Minibinder variants against a post-transcriptional regulator

The binder covers a mostly helical surface of its target, a post-transcriptional regulator. Two stretches of the target chain contribute leucines and valines to this surface, alongside polar and charged side chains such as serine, histidine, glutamate and lysine.

Target sequence: MSEEQQAPVMDEAELSEVVRKLCISKAEELHLHGYDQVSGEDVWECVSSKYKSGLPPLHQLVNDVLTLKGHTFMNWLLLRTLKG

Starting design, an 87-residue minibinder: SKEKREALEKMAEKVKKGEITLEEAKKSVQELKELLKDDPFAQLLDEGEEQVEFRKKAIEEGGDPKKIKKTLLFPLYAILVVLLQNQ

A model of the two together, with the target as the first chain:
């Protein structure tokens, strides 16, 4: 039996699903903090808004989502609303 | 290292299955912090510990334990994936 499943790198679909679920989980966390109108898509838009030159490495994406605080999200939302 | 990879895989499997309590998650994170203290992404484990503590507090304040624990599983899993990817 030949072993051929030794690729250490997740494919694009797997990475996208991890990020999507992480953002949904962060939205649920923010709901516990009282920000119940937040969706996973809102979280992604907020976090990714600073990625001007393309996506950073996975470790940075995960860190940025996990450290997003309610006040930071609300400040981002306010600034987005003022800009347009 | 093989020891680091095995510890990460063991915890990731439990988290993926949802077969971990908040107390077990806290203990496992603390063990991984010591094992991975020189890892360039070890700060993610500090964040993981904060995530566990927040949920423990929410449960103490009357939140639904099953629902709140569920919100922890994927944040922990994502951290473990990053650390495994770097091994």
């Amino acid at each position: 039996m030949s072993e051929e499943q030794q690729a250490p790198v997740m494919d694009e679909a797997e990475l996208s699903e991890v990020v999507r679920k992480l953002c949904i989980s962060k939205a649920e966390e923010l709901h516990l903090h009282g920000y119940d109108q937040v969706s996973g898509e809102d979280v992604w838009e907020c976090v990714s808004s600073k990625y001007k030159s393309g996506l950073p490495p996975l470790h940075q994406l995960v860190n940025d989502v996990l450290t997003l605080k309610g006040h930071t999200f609300m400040n981002w939302l306010l600034l987005r609303t003022l800009k347009g | 290292s093989k020891e680091k990879r095995e510890a990460l895989e063991k915890m990731a499997e439990k988290v993926k299955k949802g077969e971990i309590t908040l107390e077990e998650a806290k203990k496992s994170v603390q063990e991984l912090k010591e094992l991975l203290k020189d890892d360039p992404f070890a700060q993610l484990l500090d964040e993981g510990e904060e995530q566990v503590e927040f949920r423990k507090k929410a449960i103490e304040e009357g939140g639904d334990p099953k629902k709140i624990k569920k919100t922890l599983l994927f944040p922990l899993y994502a951290i473990l994936v990053v650390l495994l990817q770097n091994q």

Every structure and binding outcome here comes from computation, not from experiment.

In the starting design, binder helix 4 lays Phe74, Pro75, Ala78, Ile79 and Val82 along a nonpolar patch that includes target Val18, Leu22, Leu58, Val62 and Leu66. Binder helix 3 meets target Glu29, Leu32 and His33 through Phe54 and Arg55, and target Asn63, Leu66 and Thr67 through Leu44 and Glu47. Phe41, in a binder loop, rests on target His59. All mutations are in the binder. Each variant is built on, and compared with, the current lead, which at first is the starting design.

1. The p.Phe41Ser and p.Val82Asn mutations together severely compromise predicted affinity. In the current lead, Phe41 and Val82 both touch target His59, and Val82 also meets target Leu58 and Val62. The variant cannot be placed reliably on the target. Losing nonpolar cover is a plausible cause, though the two mutations cannot be judged separately.

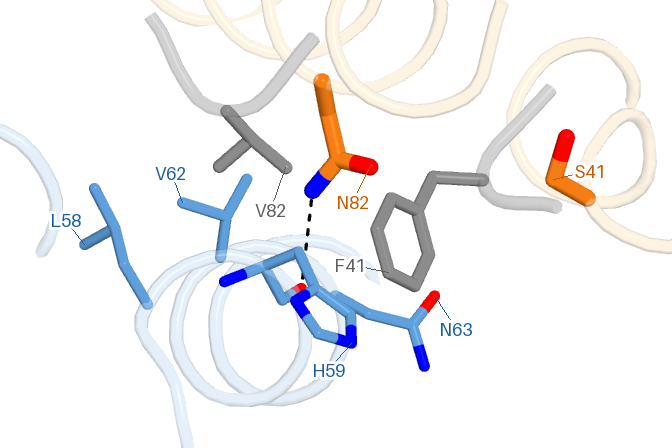
Mutations p.Phe41Ser and p.Val82Asn near target Leu58, His59, Val62 and Asn63, with old side chains gray, new ones orange and target residues blue. Only one of the repeated predictions is pictured each time, with dashes for its possible hydrogen bonds; the description keeps to bonds found in a majority of the models.

2. Predicted effect on affinity, p.Phe74Ala: strongly beneficial. Phe74 on helix 4 lies against target Val18, Lys21 and Leu22, whereas alanine keeps only Lys21. Elsewhere, binder Gln51 reaches target Leu66, binder Tyr77 reaches target Val18, and binder Thr71 gains a backbone hydrogen bond to target Ser25. The ring may have kept the binder from seating closely. This variant becomes the current lead.

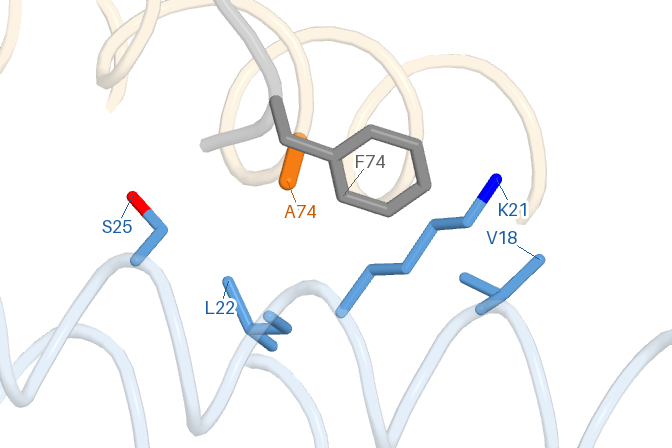
Mutation p.Phe74Ala beside target Val18, Lys21, Leu22 and Ser25.

3. What is modeled here is p.Arg55Gln with p.Ala74Tyr, and the pair appears to impair binding. Position 55 on helix 3 loses its salt bridge to target Glu29. Tyr74 recovers the former phenylalanine's contacts, while binder Gln51 and Tyr77 lose the packing they had just gained. That fits an obstructing ring, although the missing salt bridge may also matter.

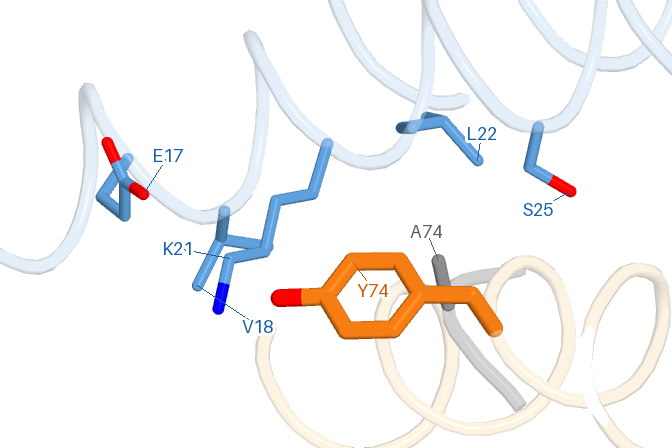
Mutation p.Ala74Tyr beside target Val18, Lys21, Leu22 and Ser25.

4. The p.Leu44Gln and p.Glu47Asp mutations, both on helix 3, sharply reduce predicted affinity. Position 44 trades packing against target Asn63 for a backbone hydrogen bond to it, and the shorter Asp47 loses target Thr67. Binder Gln51 also leaves target Leu66. The new hydrogen bond apparently does not repay the lost packing.

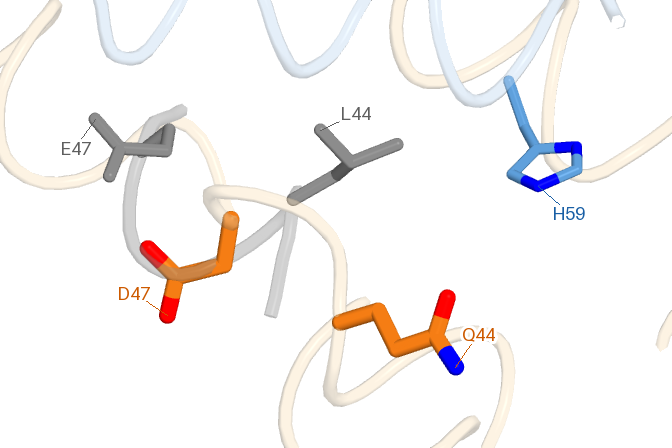
Mutations p.Leu44Gln and p.Glu47Asp with target His59, the old binder superimposed on the new pose.

5. Predicted effect on affinity, p.Gln51Met: detrimental. Gln51 on helix 3 hydrogen-bonds to target Glu29 and leans on target Leu66. Methionine, similar in length but lacking the amide, only grazes both, which suggests that the polar tip is useful here.

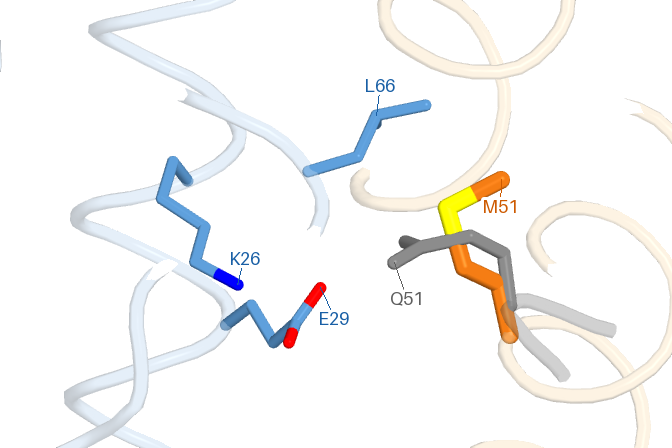
Mutation p.Gln51Met among target Lys26, Glu29 and Leu66.

6. Modeled next are p.Glu47Ser and p.Phe54Val, which appear to leave binding about unchanged. Ser47 gives up target Thr67 and only brushes Leu66. Phe54 covers target Glu29, Leu32 and His33, while valine hardly reaches Glu29 and His33. The original contacts at these helix 3 positions seem dispensable, but the current lead is kept.

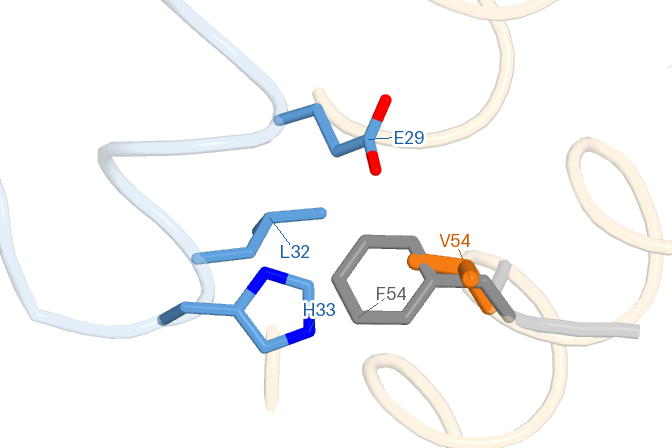
Mutation p.Phe54Val facing target Glu29, Leu32 and His33.

7. The p.Ile79Trp mutation severely compromises predicted affinity. Ile79 on helix 4 sits against target Leu66, and with tryptophan no dependable binding arrangement emerges. The indole is probably too large for this spot.

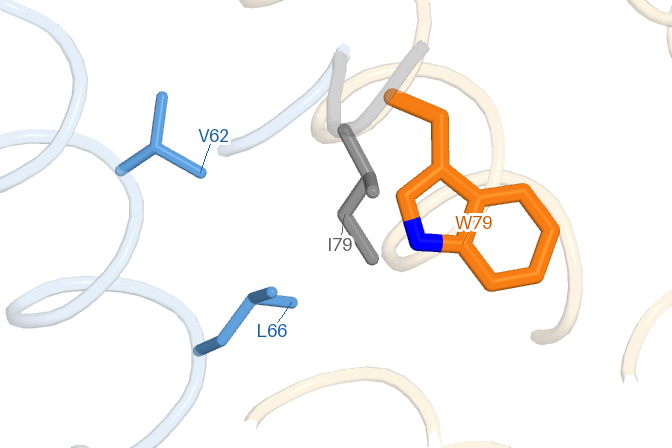
Mutation p.Ile79Trp near target Val62 and Leu66.

8. Effect on affinity, p.Phe41Ile: essentially none expected. Isoleucine rests on target His59 just as phenylalanine does, so this loop position seems not to need an aromatic ring. The current lead keeps Phe41.

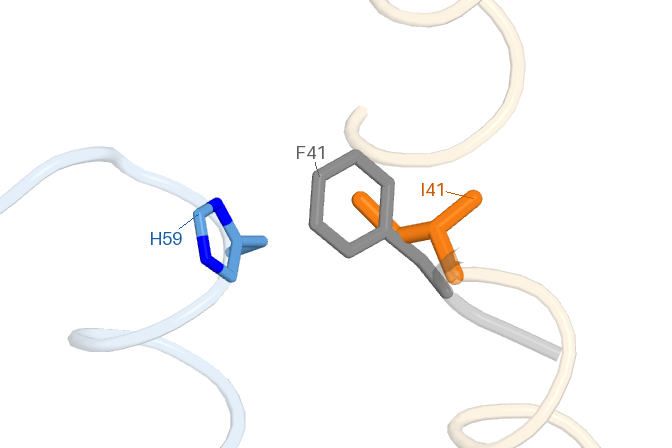
Mutation p.Phe41Ile next to target His59.

9. The modeled changes are p.Glu9Ile and p.Glu47Tyr, and binding appears largely unaffected. Position 9 on helix 1, previously without a steady partner, now touches target Gln6. Tyr47 keeps target Thr67 and adds Leu66. These extra contacts bring no evident benefit, and neither mutation is carried forward.

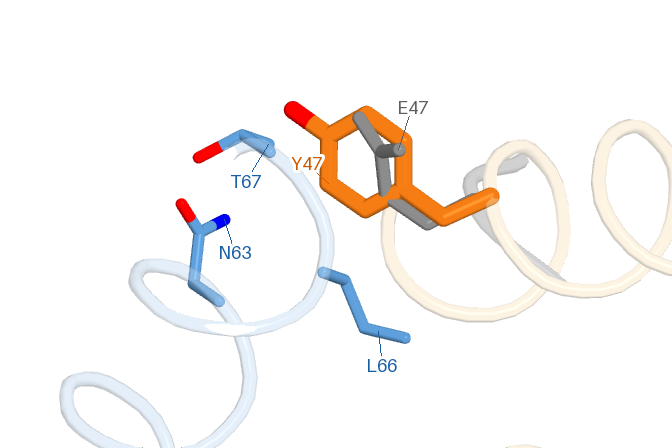
Mutation p.Glu47Tyr beside target Asn63, Leu66 and Thr67.

10. The p.Phe54Arg mutation leaves predicted affinity about the same and is not retained. Ring packing against target Glu29, Leu32 and His33 gives way to a salt bridge with Glu29. The arginine also approaches the positively charged target Lys26, so repulsion may offset the attraction.

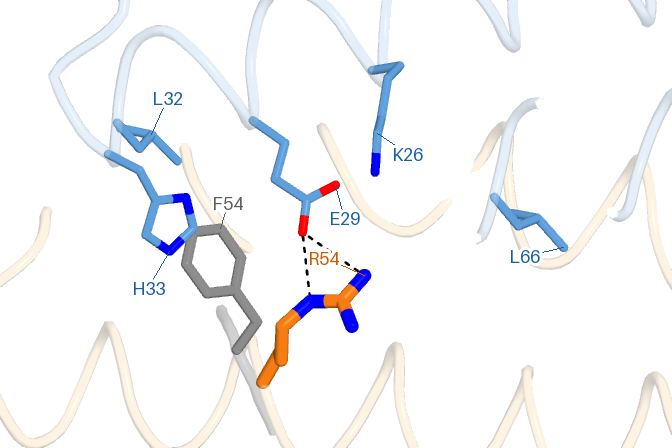
Mutation p.Phe54Arg among target Lys26, Glu29, Leu32 and His33.

11. Predicted effect on affinity, p.Phe41Tyr with p.Ala78Val: strongly detrimental. Tyr41 still meets target His59. On helix 4, Val78 keeps alanine's contacts with target Leu22 and Val62 and adds Val18, which binder Tyr77 loses. Crowding at position 78 is plausible, but a cost from the new tyrosine hydroxyl cannot be excluded.

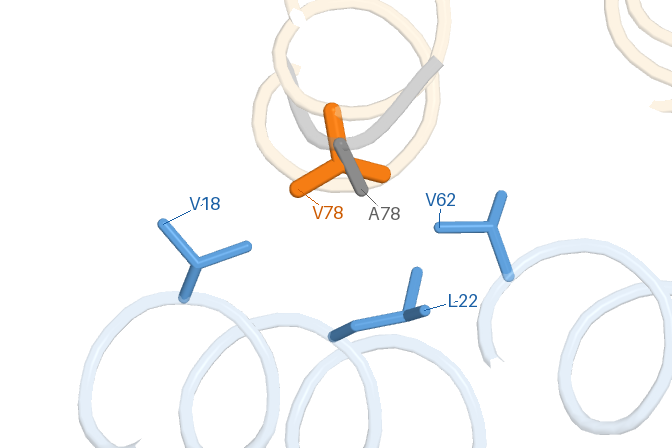
Mutation p.Ala78Val facing target Val18, Leu22 and Val62.

12. This variant models p.Val81Tyr and p.Val82Met, which appear to impair binding greatly. On helix 4, Val81 touches target Met10 and Val82 fits against target Leu58, His59 and Val62. With both enlarged, the binder has no reliable placement, perhaps because one or both side chains lack room.

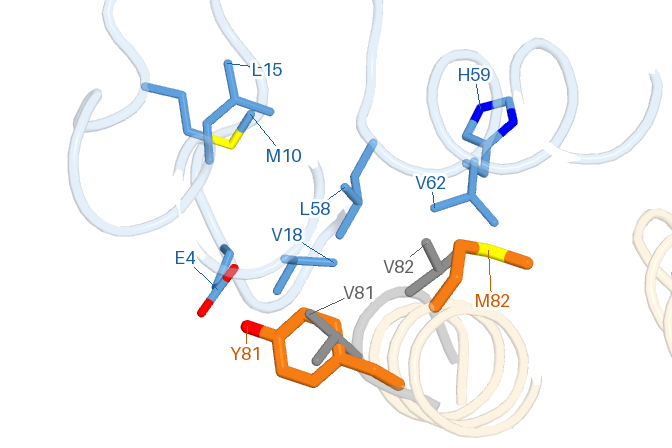
Mutations p.Val81Tyr and p.Val82Met near target Met10, Leu58, His59 and Val62.

13. The p.Leu44Gly mutation sharply lowers predicted affinity. Leucine packs against target Asn63, whereas glycine only skims Asn63 and Leu66. New contacts elsewhere, including a salt bridge from binder Glu47 to target Lys69, do not compensate. Lost packing is a likely cause, and glycine may also loosen helix 3.

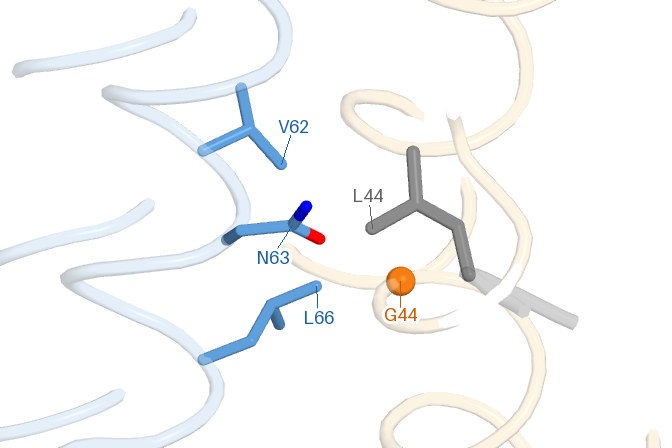
Mutation p.Leu44Gly near target Val62, Asn63 and Leu66.

14. Predicted effect on affinity, p.Arg55Phe with p.Pro75Gln: beneficial. Phe55 replaces the salt bridge to target Glu29 with packing against Glu29 and Leu32. Where Pro75 rests on target Ser25, Gln75 hydrogen-bonds to Ser25 and Glu29 and lies against Leu22 and Leu66. Binder Lys67 also gains a salt bridge to target Glu28. Glutamine seems suited to this mixed surface, and removing proline may steady helix 4, but neither mutation is tested alone. This variant becomes the current lead.

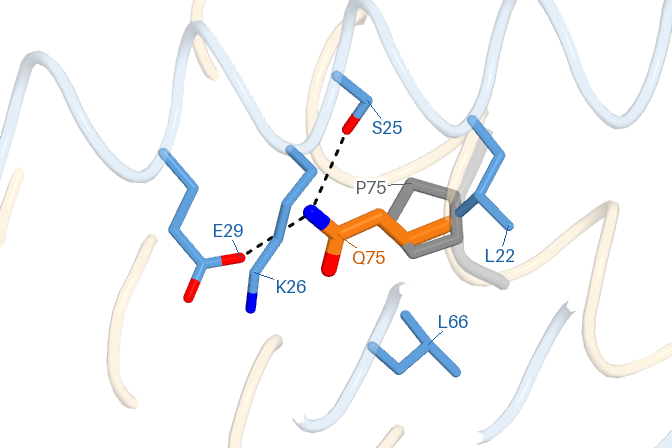
Mutation p.Pro75Gln among target Leu22, Ser25, Glu29 and Leu66.

15. What is modeled in this case is p.Ile79His, and it appears to impair binding severely. Histidine still touches target Leu66, but binder Leu44 loses target Asn63 and binder Gln51 loses its hydrogen bond to target Glu29. A flat, polar ring probably fits this nonpolar spot poorly and disturbs helix 3.

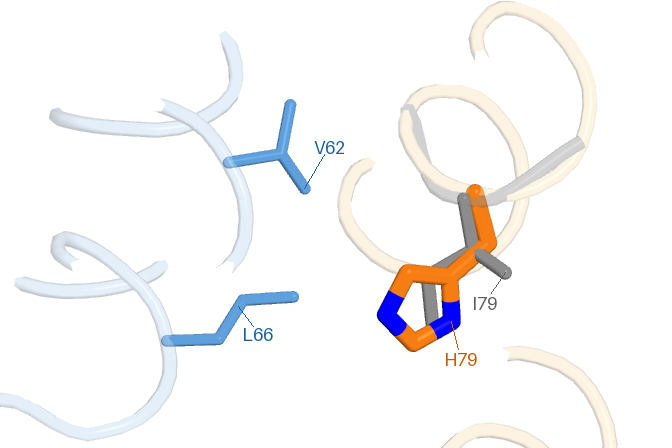
Mutation p.Ile79His near target Val62 and Leu66.

16. The p.Ala74Glu and p.Gln75Trp mutations greatly compromise predicted affinity. Glu74 packs against target Lys21, which alanine only grazes in the current lead. Trp75 spreads over target Leu22, Lys26, Glu29 and Leu66, but the hydrogen bonds to Ser25 and Glu29 disappear. Their loss, or added bulk at either position, could explain the drop.

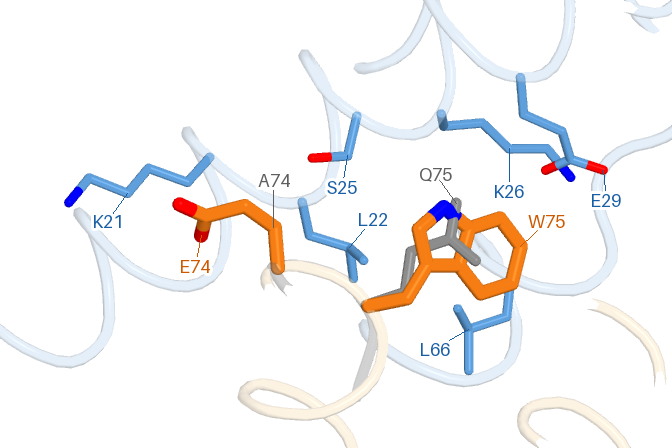
Mutations p.Ala74Glu and p.Gln75Trp with target Lys21, Leu22, Ser25, Lys26, Glu29 and Leu66.

17. Predicted effect on affinity, p.Phe55Thr with p.Ile79Ser: detrimental. Thr55 loses target Glu29 and Leu32, and Ser79 makes only glancing contact with target Val62 and Leu66. Hydrogen bonds from binder Thr71 and Gln75 to target Ser25 also go, as does that from binder Gln51 to target Glu29. Packing by the larger side chains may help hold these bonds in place.

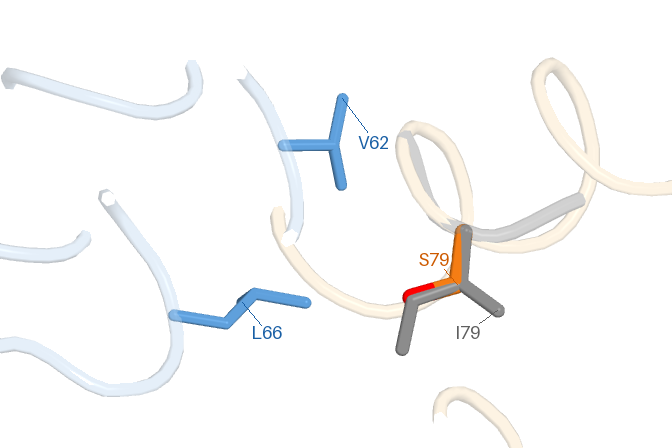
Mutation p.Ile79Ser near target Val62 and Leu66.

18. Modeled together, p.Arg5Leu and p.Gln85Met appear to leave binding much as it is. Position 5 on helix 1 goes from brushing target Ala7 to packing against Gln6. On helix 4, Met85 firms up a faint contact with target Leu15. Both sites seem peripheral, and neither mutation is kept.

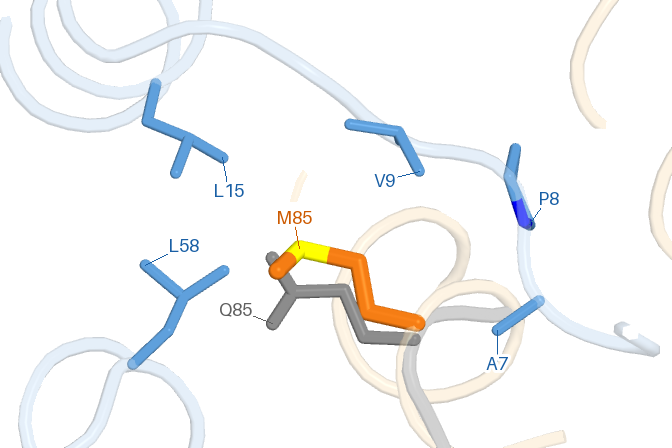
Mutation p.Gln85Met near target Leu15 and Leu58.

19. The p.Ala74Val mutation spares predicted affinity without improving it. Valine turns alanine's light touches on target Lys21 and Ser25 into packing, while target Glu28 exchanges its salt bridge with binder Lys67 for a hydrogen bond with binder Thr71. A modest increase in size seems tolerated, and the current lead keeps alanine.

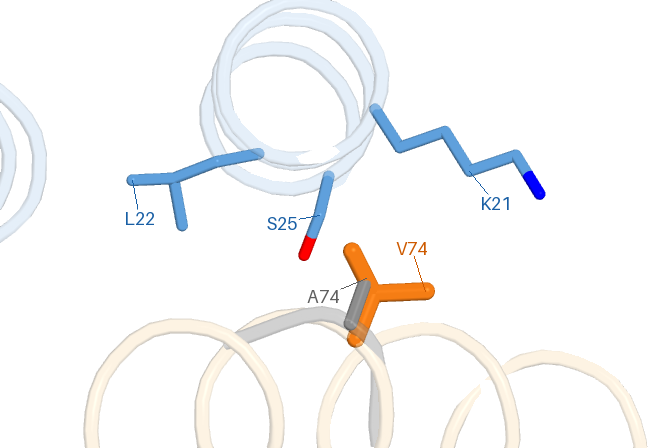
Mutation p.Ala74Val beside target Lys21, Leu22 and Ser25.

The best design overall is variant 14, which carries p.Arg55Phe, p.Phe74Ala and p.Pro75Gln and is predicted to bind far better than the starting design.

Final sequence: SKEKREALEKMAEKVKKGEITLEEAKKSVQELKELLKDDPFAQLLDEGEEQVEFFKKAIEEGGDPKKIKKTLLAQLYAILVVLLQNQ

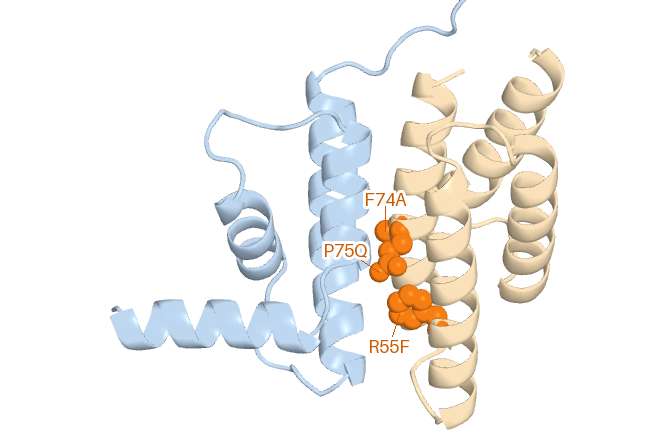
The whole final complex, with the target pale blue, the binder pale orange and side chains that differ from the start as orange spheres.

Against this target, the predictions favor a helix of compact nonpolar side chains over the leucine and valine patch. Binder Ala78, Ile79 and Val82 cover target Leu22, Leu58, Val62 and Leu66, and position 74 does best when small, as alanine or valine. On helix 3, they favor Leu44 against target Asn63. The evidence is firmest at binder positions 44, 74 and 79, which are each mutated alone.

Beside that patch, the predictions favor hydrogen-bond partners for target Ser25 and Glu29, supplied by binder Gln51, Thr71 and Gln75. Gln75 is favored in combination with Phe55, which covers target Glu29 and Leu32. Binder position 41 accepts phenylalanine or isoleucine, and positions 5, 9, 47, 54 and 85 tolerate some change without predicted gain.

The predictions disfavor an aromatic ring at binder position 74, a bulky or polar residue at 79, glycine at 44 and methionine at 51. Paired mutations also argue, less directly, against enlarging positions 78, 81 and 82, making 41 and 82 polar, or placing tryptophan at 75. Close fit and matching chemistry appear to count for more than added contacts.